Designing a minibinder against a Mop domain protein

The target is a Mop domain-containing protein from Bacteroidota, or possibly one domain of it. Its binding site spans strands, loops and a short helical stretch, mixing hydrophobic, polar and charged residues.

Target sequence: MNILKGNITSIQGSESLSLVKIAVGSNTFTAIIIDTPESETYFKIGNTVNVYFKETEVIIAKNEPLNISIQNKILCNIESIKRGEILSELHLSFGEFTIKSLITTNAVKTLNLKNGDAVLALIKTNEVSLSPND

Starting binder, 71 residues: SDPRVVRDERNLVRAMRIKLAAGGKSKALLDDVIIGVRRMRASAAASPQPKYYMAVYLDLKQQVLILIHNN

A model of the two together, with the target as the first chain:
Amino acid sequence: MNILKGNITSIQGSESLSLVKIAVGSNTFTAIIIDTPESETYFKIGNTVNVYFKETEVIIAKNEPLNISIQNKILCNIESIKRGEILSELHLSFGEFTIKSLITTNAVKTLNLKNGDAVLALIKTNEVSLSPND
Amino acid sequence: SDPRVVRDERNLVRAMRIKLAAGGKSKALLDDVIIGVRRMRASAAASPQPKYYMAVYLDLKQQVLILIHNN
Repeated sequence: MNILKGNITSIQGSESLSLVKIAVGSNTFTAIIIDTPESETYFKIGNTVNVYFKETEVIIAKNEPLNISIQNKILCNIESIKRGEILSELHLSFGEFTIKSLITTNAVKTLNLKNGDAVLALIKTNEVSLSPND
Repeated sequence: SDPRVVRDERNLVRAMRIKLAAGGKSKALLDDVIIGVRRMRASAAASPQPKYYMAVYLDLKQQVLILIHNN
């Protein structure tokens, strides 16, 4: 599980769903959540939140122009790769933050991913969730 | 972790899966699903194992989003 600290910057509500933007350092994350400002007191612009997404839902792309529906496109550097037989764990950095991605070892080989490479971390908005941070 | 707290989270997950199976049958059952999943997210984040239970929540969230979209 990736857990980042951020601040809510935008809320667009519709019935039981909200489309939310969260500042995480100099990056903005976008999430679809099943909370509204009316249903949850933590859910207010300016508030500090924890941002959650699974390592298995972090897609890796080469740092090239993308025409893709995924809204979270985070430019990262590969800090390390823990290679297994089938699965590889990538440790990625952007600014002061570190995240993990879990992809197949075949994908690491096909994309020729190496330590120090600049890559895009792609996360779908529905795979991101929030909680109060005190 | 306390085995009683782990059992309570497991029972919450089981109850939520039951609500999901019925949630498309009426607006009242859909609203119950939405209330239940919001409680589950809050309980998961406050649990002694937030990484595990937030992962469980994220999986159920996908099913709830589809249910909301279809109803």

All structures here are computed, and outcomes come from assessing their predicted interfaces, not from measurement. Each design is compared with its parent sequence, the best so far.

Q: Binder L65, in helix 3, rests against target L17, I34 and N126. What does L65K do?

A: Computed binding drops sharply, and the model cannot place the binder reliably. A charge probably suits this largely hydrophobic patch poorly.

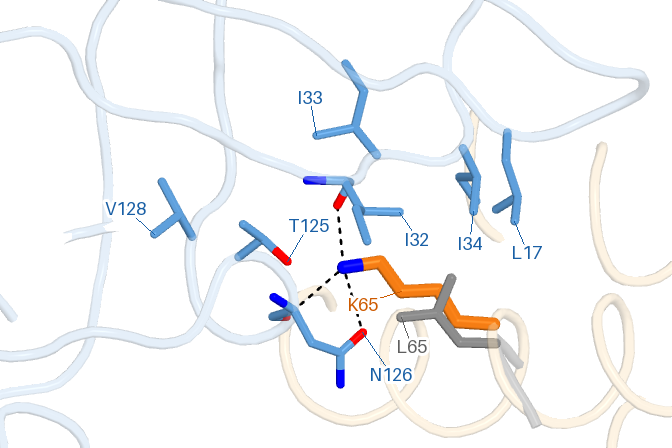
L65K near target L17, I34 and N126, with the old side chain gray, the new orange and target residues blue. Here and below, any dashes link polar atoms that lie close in one sampled model; the text counts only contacts that most of the models share.

Q: Binder Y57, also in helix 3, lies against target S129. How does Y57N fare?

A: It is predicted to be very damaging, leaving no dependable bound arrangement. Asparagine may be unable to replace the ring's broad packing surface.

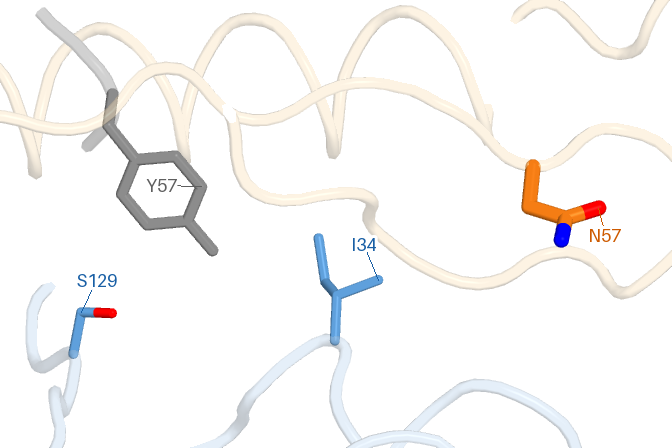
Y57N overlaid on the parent's pose, near target I34 and S129.

Q: Binder R38, in helix 2, forms a salt bridge with target D35, hydrogen-bonds to the target backbone at S16 and I34, and touches target I34 and S39. Binder V64, in helix 3, also meets target I34. What about R38H/V64N?

A: The design is far less likely to bind, by the model, and its placement is uncertain. Lost charge, lost hydrophobic packing or both could be responsible.

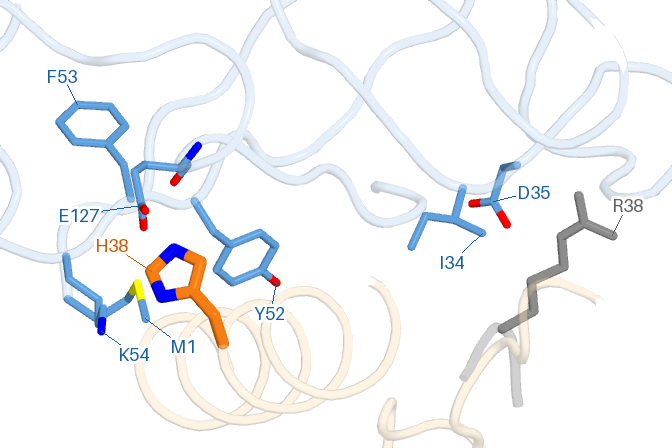
R38H overlaid on the parent's pose, with target I34, D35 and Y52.

Q: Suppose that arginine beside target D35 becomes lysine, R38K?

A: Computed binding goes down. Lysine keeps the bridge and the bond to target I34 and adds one to target S39, but loses target S16. Nearby packing also slips, perhaps contributing.

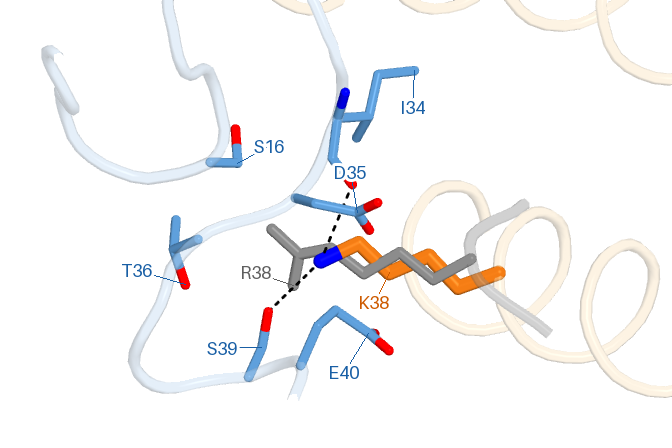
R38K among target S16, I34, D35 and S39.

Q: In helix 2, binder I34 touches target S16, while binder R41 pairs with target D35 and E40 and leans on target Y42. What follows from I34L/R41F?

A: It comes out far behind in the prediction. Leucine only grazes target I34; phenylalanine meets target Y42 and F43 but cannot form salt bridges. Binder R38 also loses its backbone bonds, suggesting a disrupted polar network.

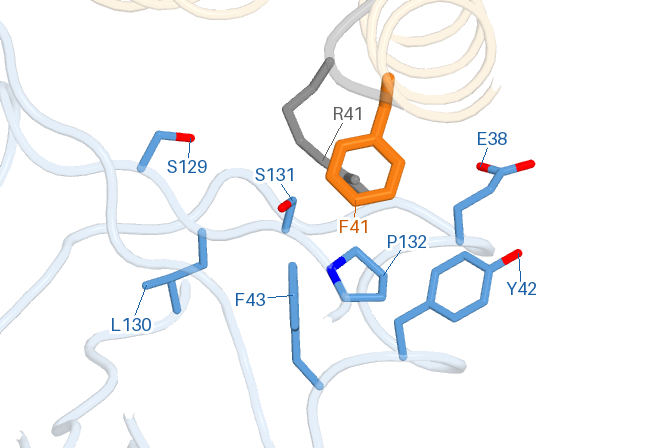
R41F near target E38, Y42 and F43.

Q: How does L65I fare where leucine meets target L17, I34 and N126?

A: The model finds it less likely to bind. Isoleucine touches target I32 instead, and some helix 2 contacts disappear. Its branching may fit less well in this particular parent sequence.

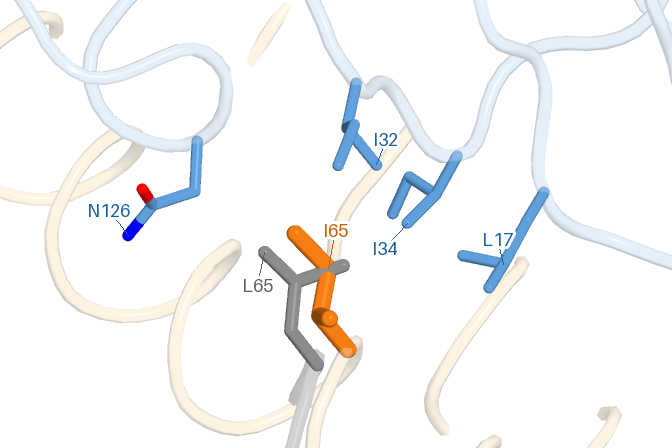
L65I among target L17, I32, I34 and N126.

Q: Binder R38 pairs with target D35, and binder M54, in helix 3, contacts target Y52. What does R38F/M54F bring?

A: Computed binding falls steeply, with no trustworthy complex. Removing the positive charge is a plausible cause, though the replacements are not separated.

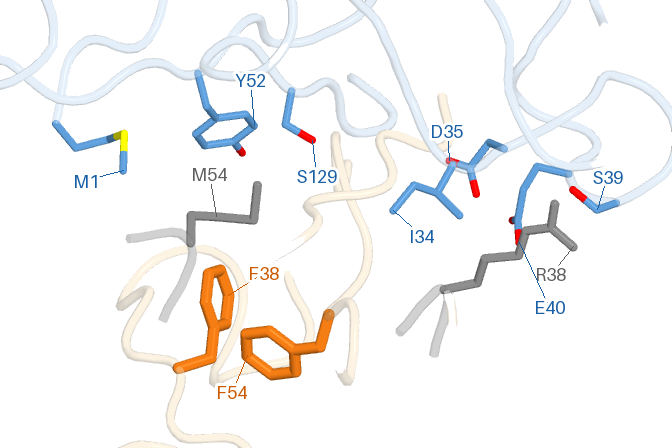
R38F/M54F overlaid on the parent's pose, with target D35 and Y52.

Q: Binder V37, in helix 2, touches target I34. With binder M54 against target Y52, what about V37I/M54F?

A: This pair is predicted to be damaging. Both contacts persist and phenylalanine reaches target S131, but binder A55 leaves target K54. Added bulk may shift the fit.

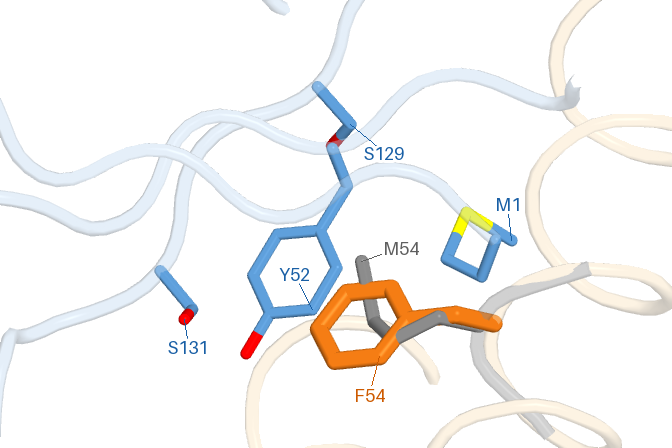
M54F near target Y52 and S131.

Q: What if L65H puts histidine where leucine lies against target L17, I34 and N126?

A: The prediction puts it far behind. Histidine meets target I32 and N126 but leaves target L17 and I34, probably being too polar for them.

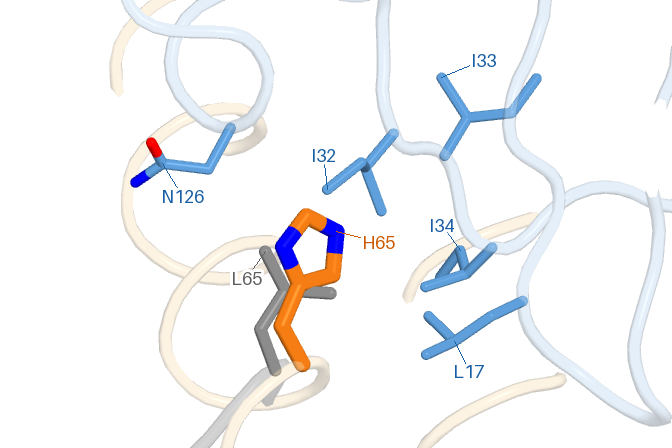
L65H among target L17, I32, I34 and N126.

Q: Binder V37 contacts target I34, while binder P50, in helix 3, has no lasting target partner. What does V37A/P50V do?

A: It comes out ahead in the prediction and becomes the parent sequence. Alanine just brushes target I34, valine reaches target Y52, and binder M54 and L58 gain packing. New hydrophobic contact or easier seating of the helices may help; neither replacement can be credited alone.

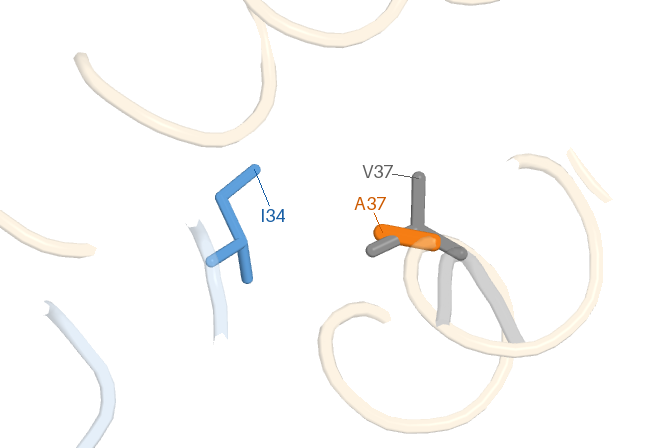
V37A beside target I34.

Q: Binder Q62, in helix 3, hydrogen-bonds to the side chain and backbone of target N126. What happens with Q62N?

A: Computed binding is about unchanged, and the parent sequence stays. The shorter amide bonds to target N126 and E127, apparently offsetting the lost backbone bond.

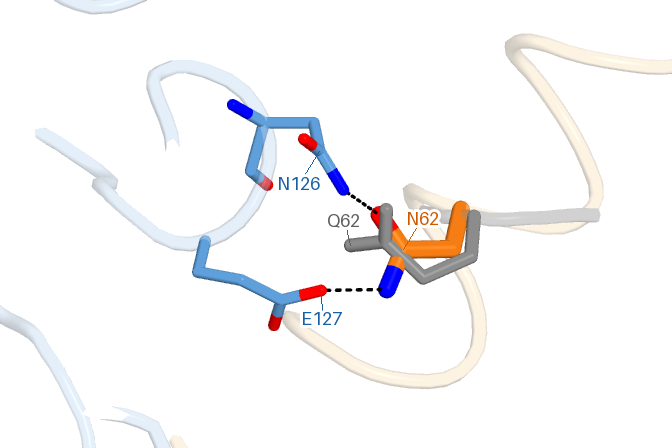
Q62N beside target N126 and E127.

Q: Binder A45, in helix 2, skims target Y52 and S131. Binder K61, in helix 3, bonds to the target backbone at I32, N126 and V128. How does A45L/K61Q fare?

A: It is much less likely to bind, by the model. Leucine settles against target Y52 and S131. Glutamine touches target I34 but keeps only the backbone bond to target N126. Losing lysine's ammonium group, well suited to clustered carbonyls, may matter, as may crowding by leucine.

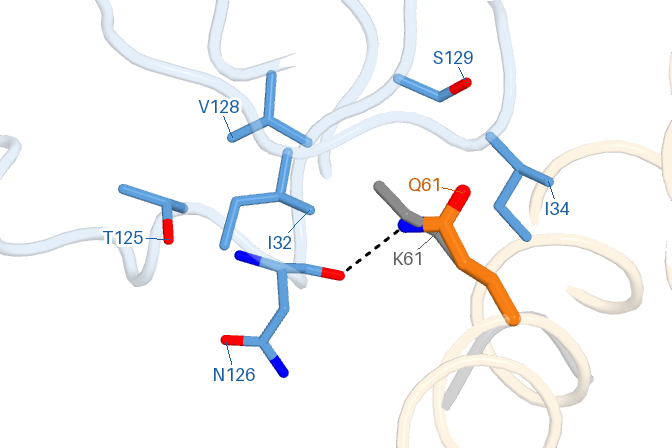
K61Q among target I32, I34, N126 and V128.

Q: What if Y57L replaces the ring lying against target S129?

A: Computed binding goes far down. Leucine finds no consistent partner, and binder R38 loses its bond to target I34. Together with Y57N, this suggests that tyrosine's size or shape matters beyond hydrophobicity.

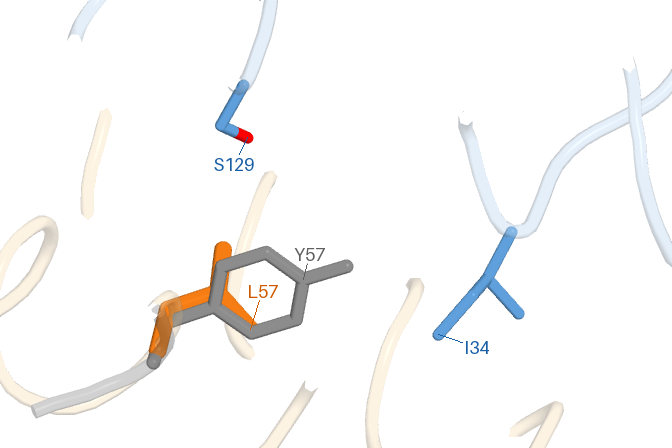
Y57L near target I34 and S129.

Q: In helix 2, binder G36 makes no sustained target contact, and binder A45 grazes target Y52 and S131. What about G36A/A45S?

A: It is predicted to be strongly damaging. Neither new residue holds on to the target, while helix 3 contacts rearrange. The contacts do not explain so large a loss.

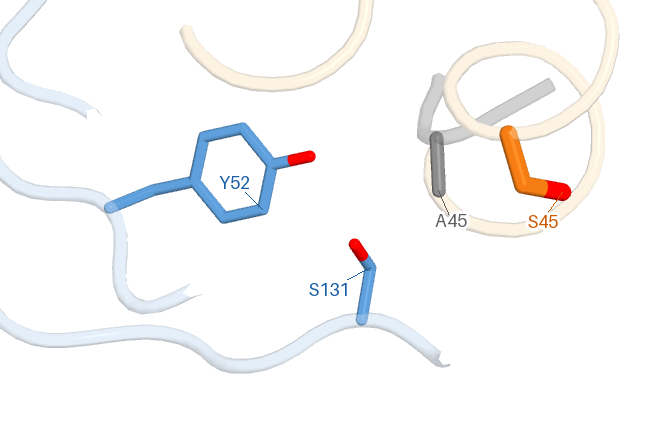
A45S near target Y52 and S131.

Q: Binder I34 rests on target S16. What does I34L do alone?

A: It is predicted to be tolerated, without gain, and is not kept. Leucine preserves the contact. This points to R41F as the trouble in I34L/R41F, although the parent sequence differs.

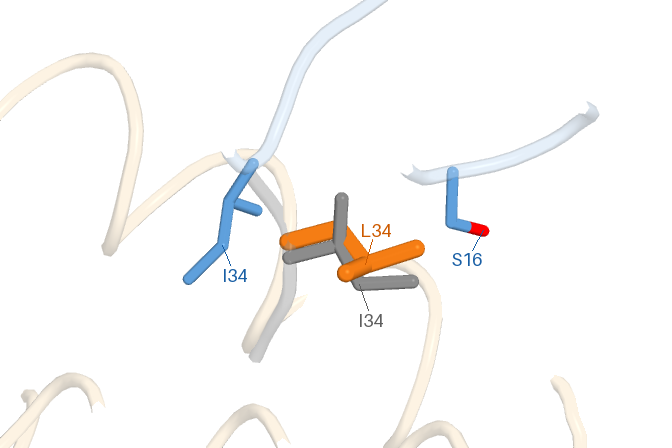
Binder I34L near target S16 and I34.

Q: Binder K19, in helix 1, has no regular contact with the target. What comes of K19Y?

A: The replacement is predicted to be advantageous and joins the parent sequence. Tyrosine does not engage the target either, and binder L58 loses some packing, so the contacts leave the gain unexplained.

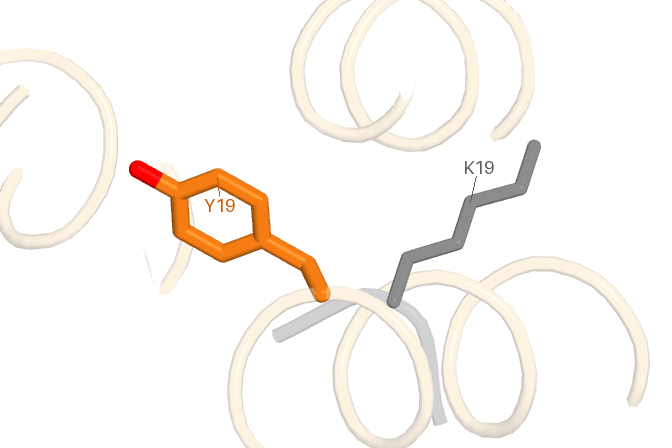
K19Y with the old binder overlaid on the new pose and no target residue nearby.

Q: Binder L65 now contacts target L17 and N126. How does L65I fare here?

A: It comes out about level in the prediction and is not adopted. Isoleucine lightly touches target L17, I32 and N126, while binder I68 gains target S16. Its cost seems to depend on the surrounding sequence.

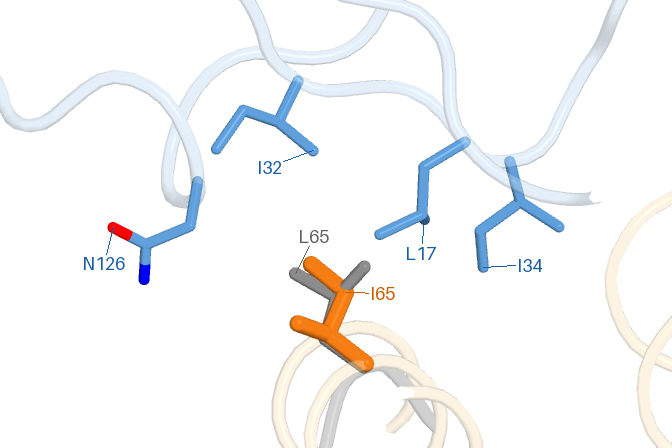
L65I near target L17, I32 and N126.

Q: Binder R38 now bridges to target D35 and bonds to target S39 and the backbone of target I34. What does R38K do here?

A: Computed binding holds roughly steady, and arginine stays. Lysine keeps the bridge but loses the hydrogen bonds. Binder R41 leaves target E40 and Y42 and takes up the backbone bond, perhaps compensating.

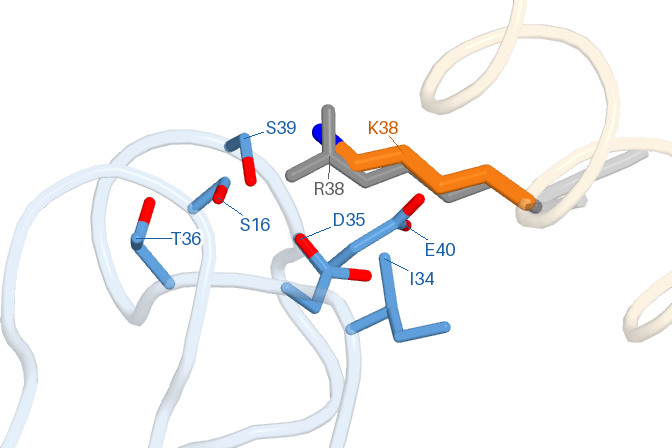
R38K near target I34, D35, S39 and E40.

The best design overall carries K19Y/V37A/P50V. By the model, it is far more likely to bind than the start, with a confidently predicted interface.

Final sequence: SDPRVVRDERNLVRAMRIYLAAGGKSKALLDDVIIGARRMRASAAASPQVKYYMAVYLDLKQQVLILIHNN

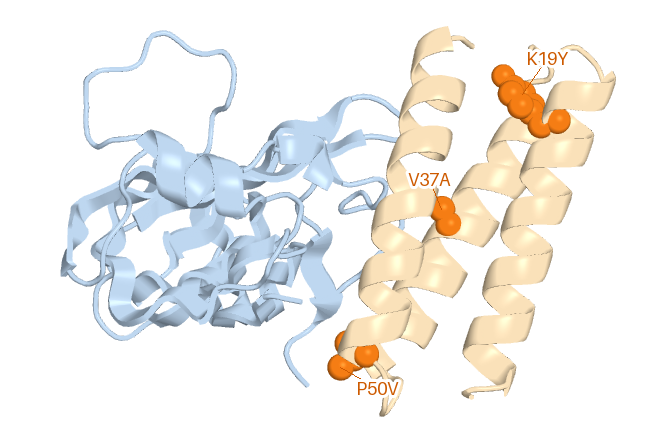
The final complex, target pale blue and binder pale orange, with K19Y/V37A/P50V as orange spheres.

What does this target want? On binder helix 2, the predictions favor positive side chains at 38 and 41, facing the target's acidic loop at D35 and E40. Arginine is the safer choice at 38, since lysine matches it in only one background. Designs putting rings at either position fall far behind in the prediction, though each carries another replacement.

On binder helix 3, they favor K61 for bonding to the target backbone, an amide at 62 beside target N126, and leucine at 65 against target L17, where charged or polar replacements are best avoided. Binder Y57 is worth keeping, although it shows no steady contact in the final model. Binder M54 and L58 supply hydrophobic packing, and binder D59 pairs with target K54, but positions 58 and 59 are untested.

The predictions also favor binder A37 and V50 together, Y19 for reasons unknown, and leaving G36 and A45 alone. Added bulk and extra contacts do not by themselves improve computed binding.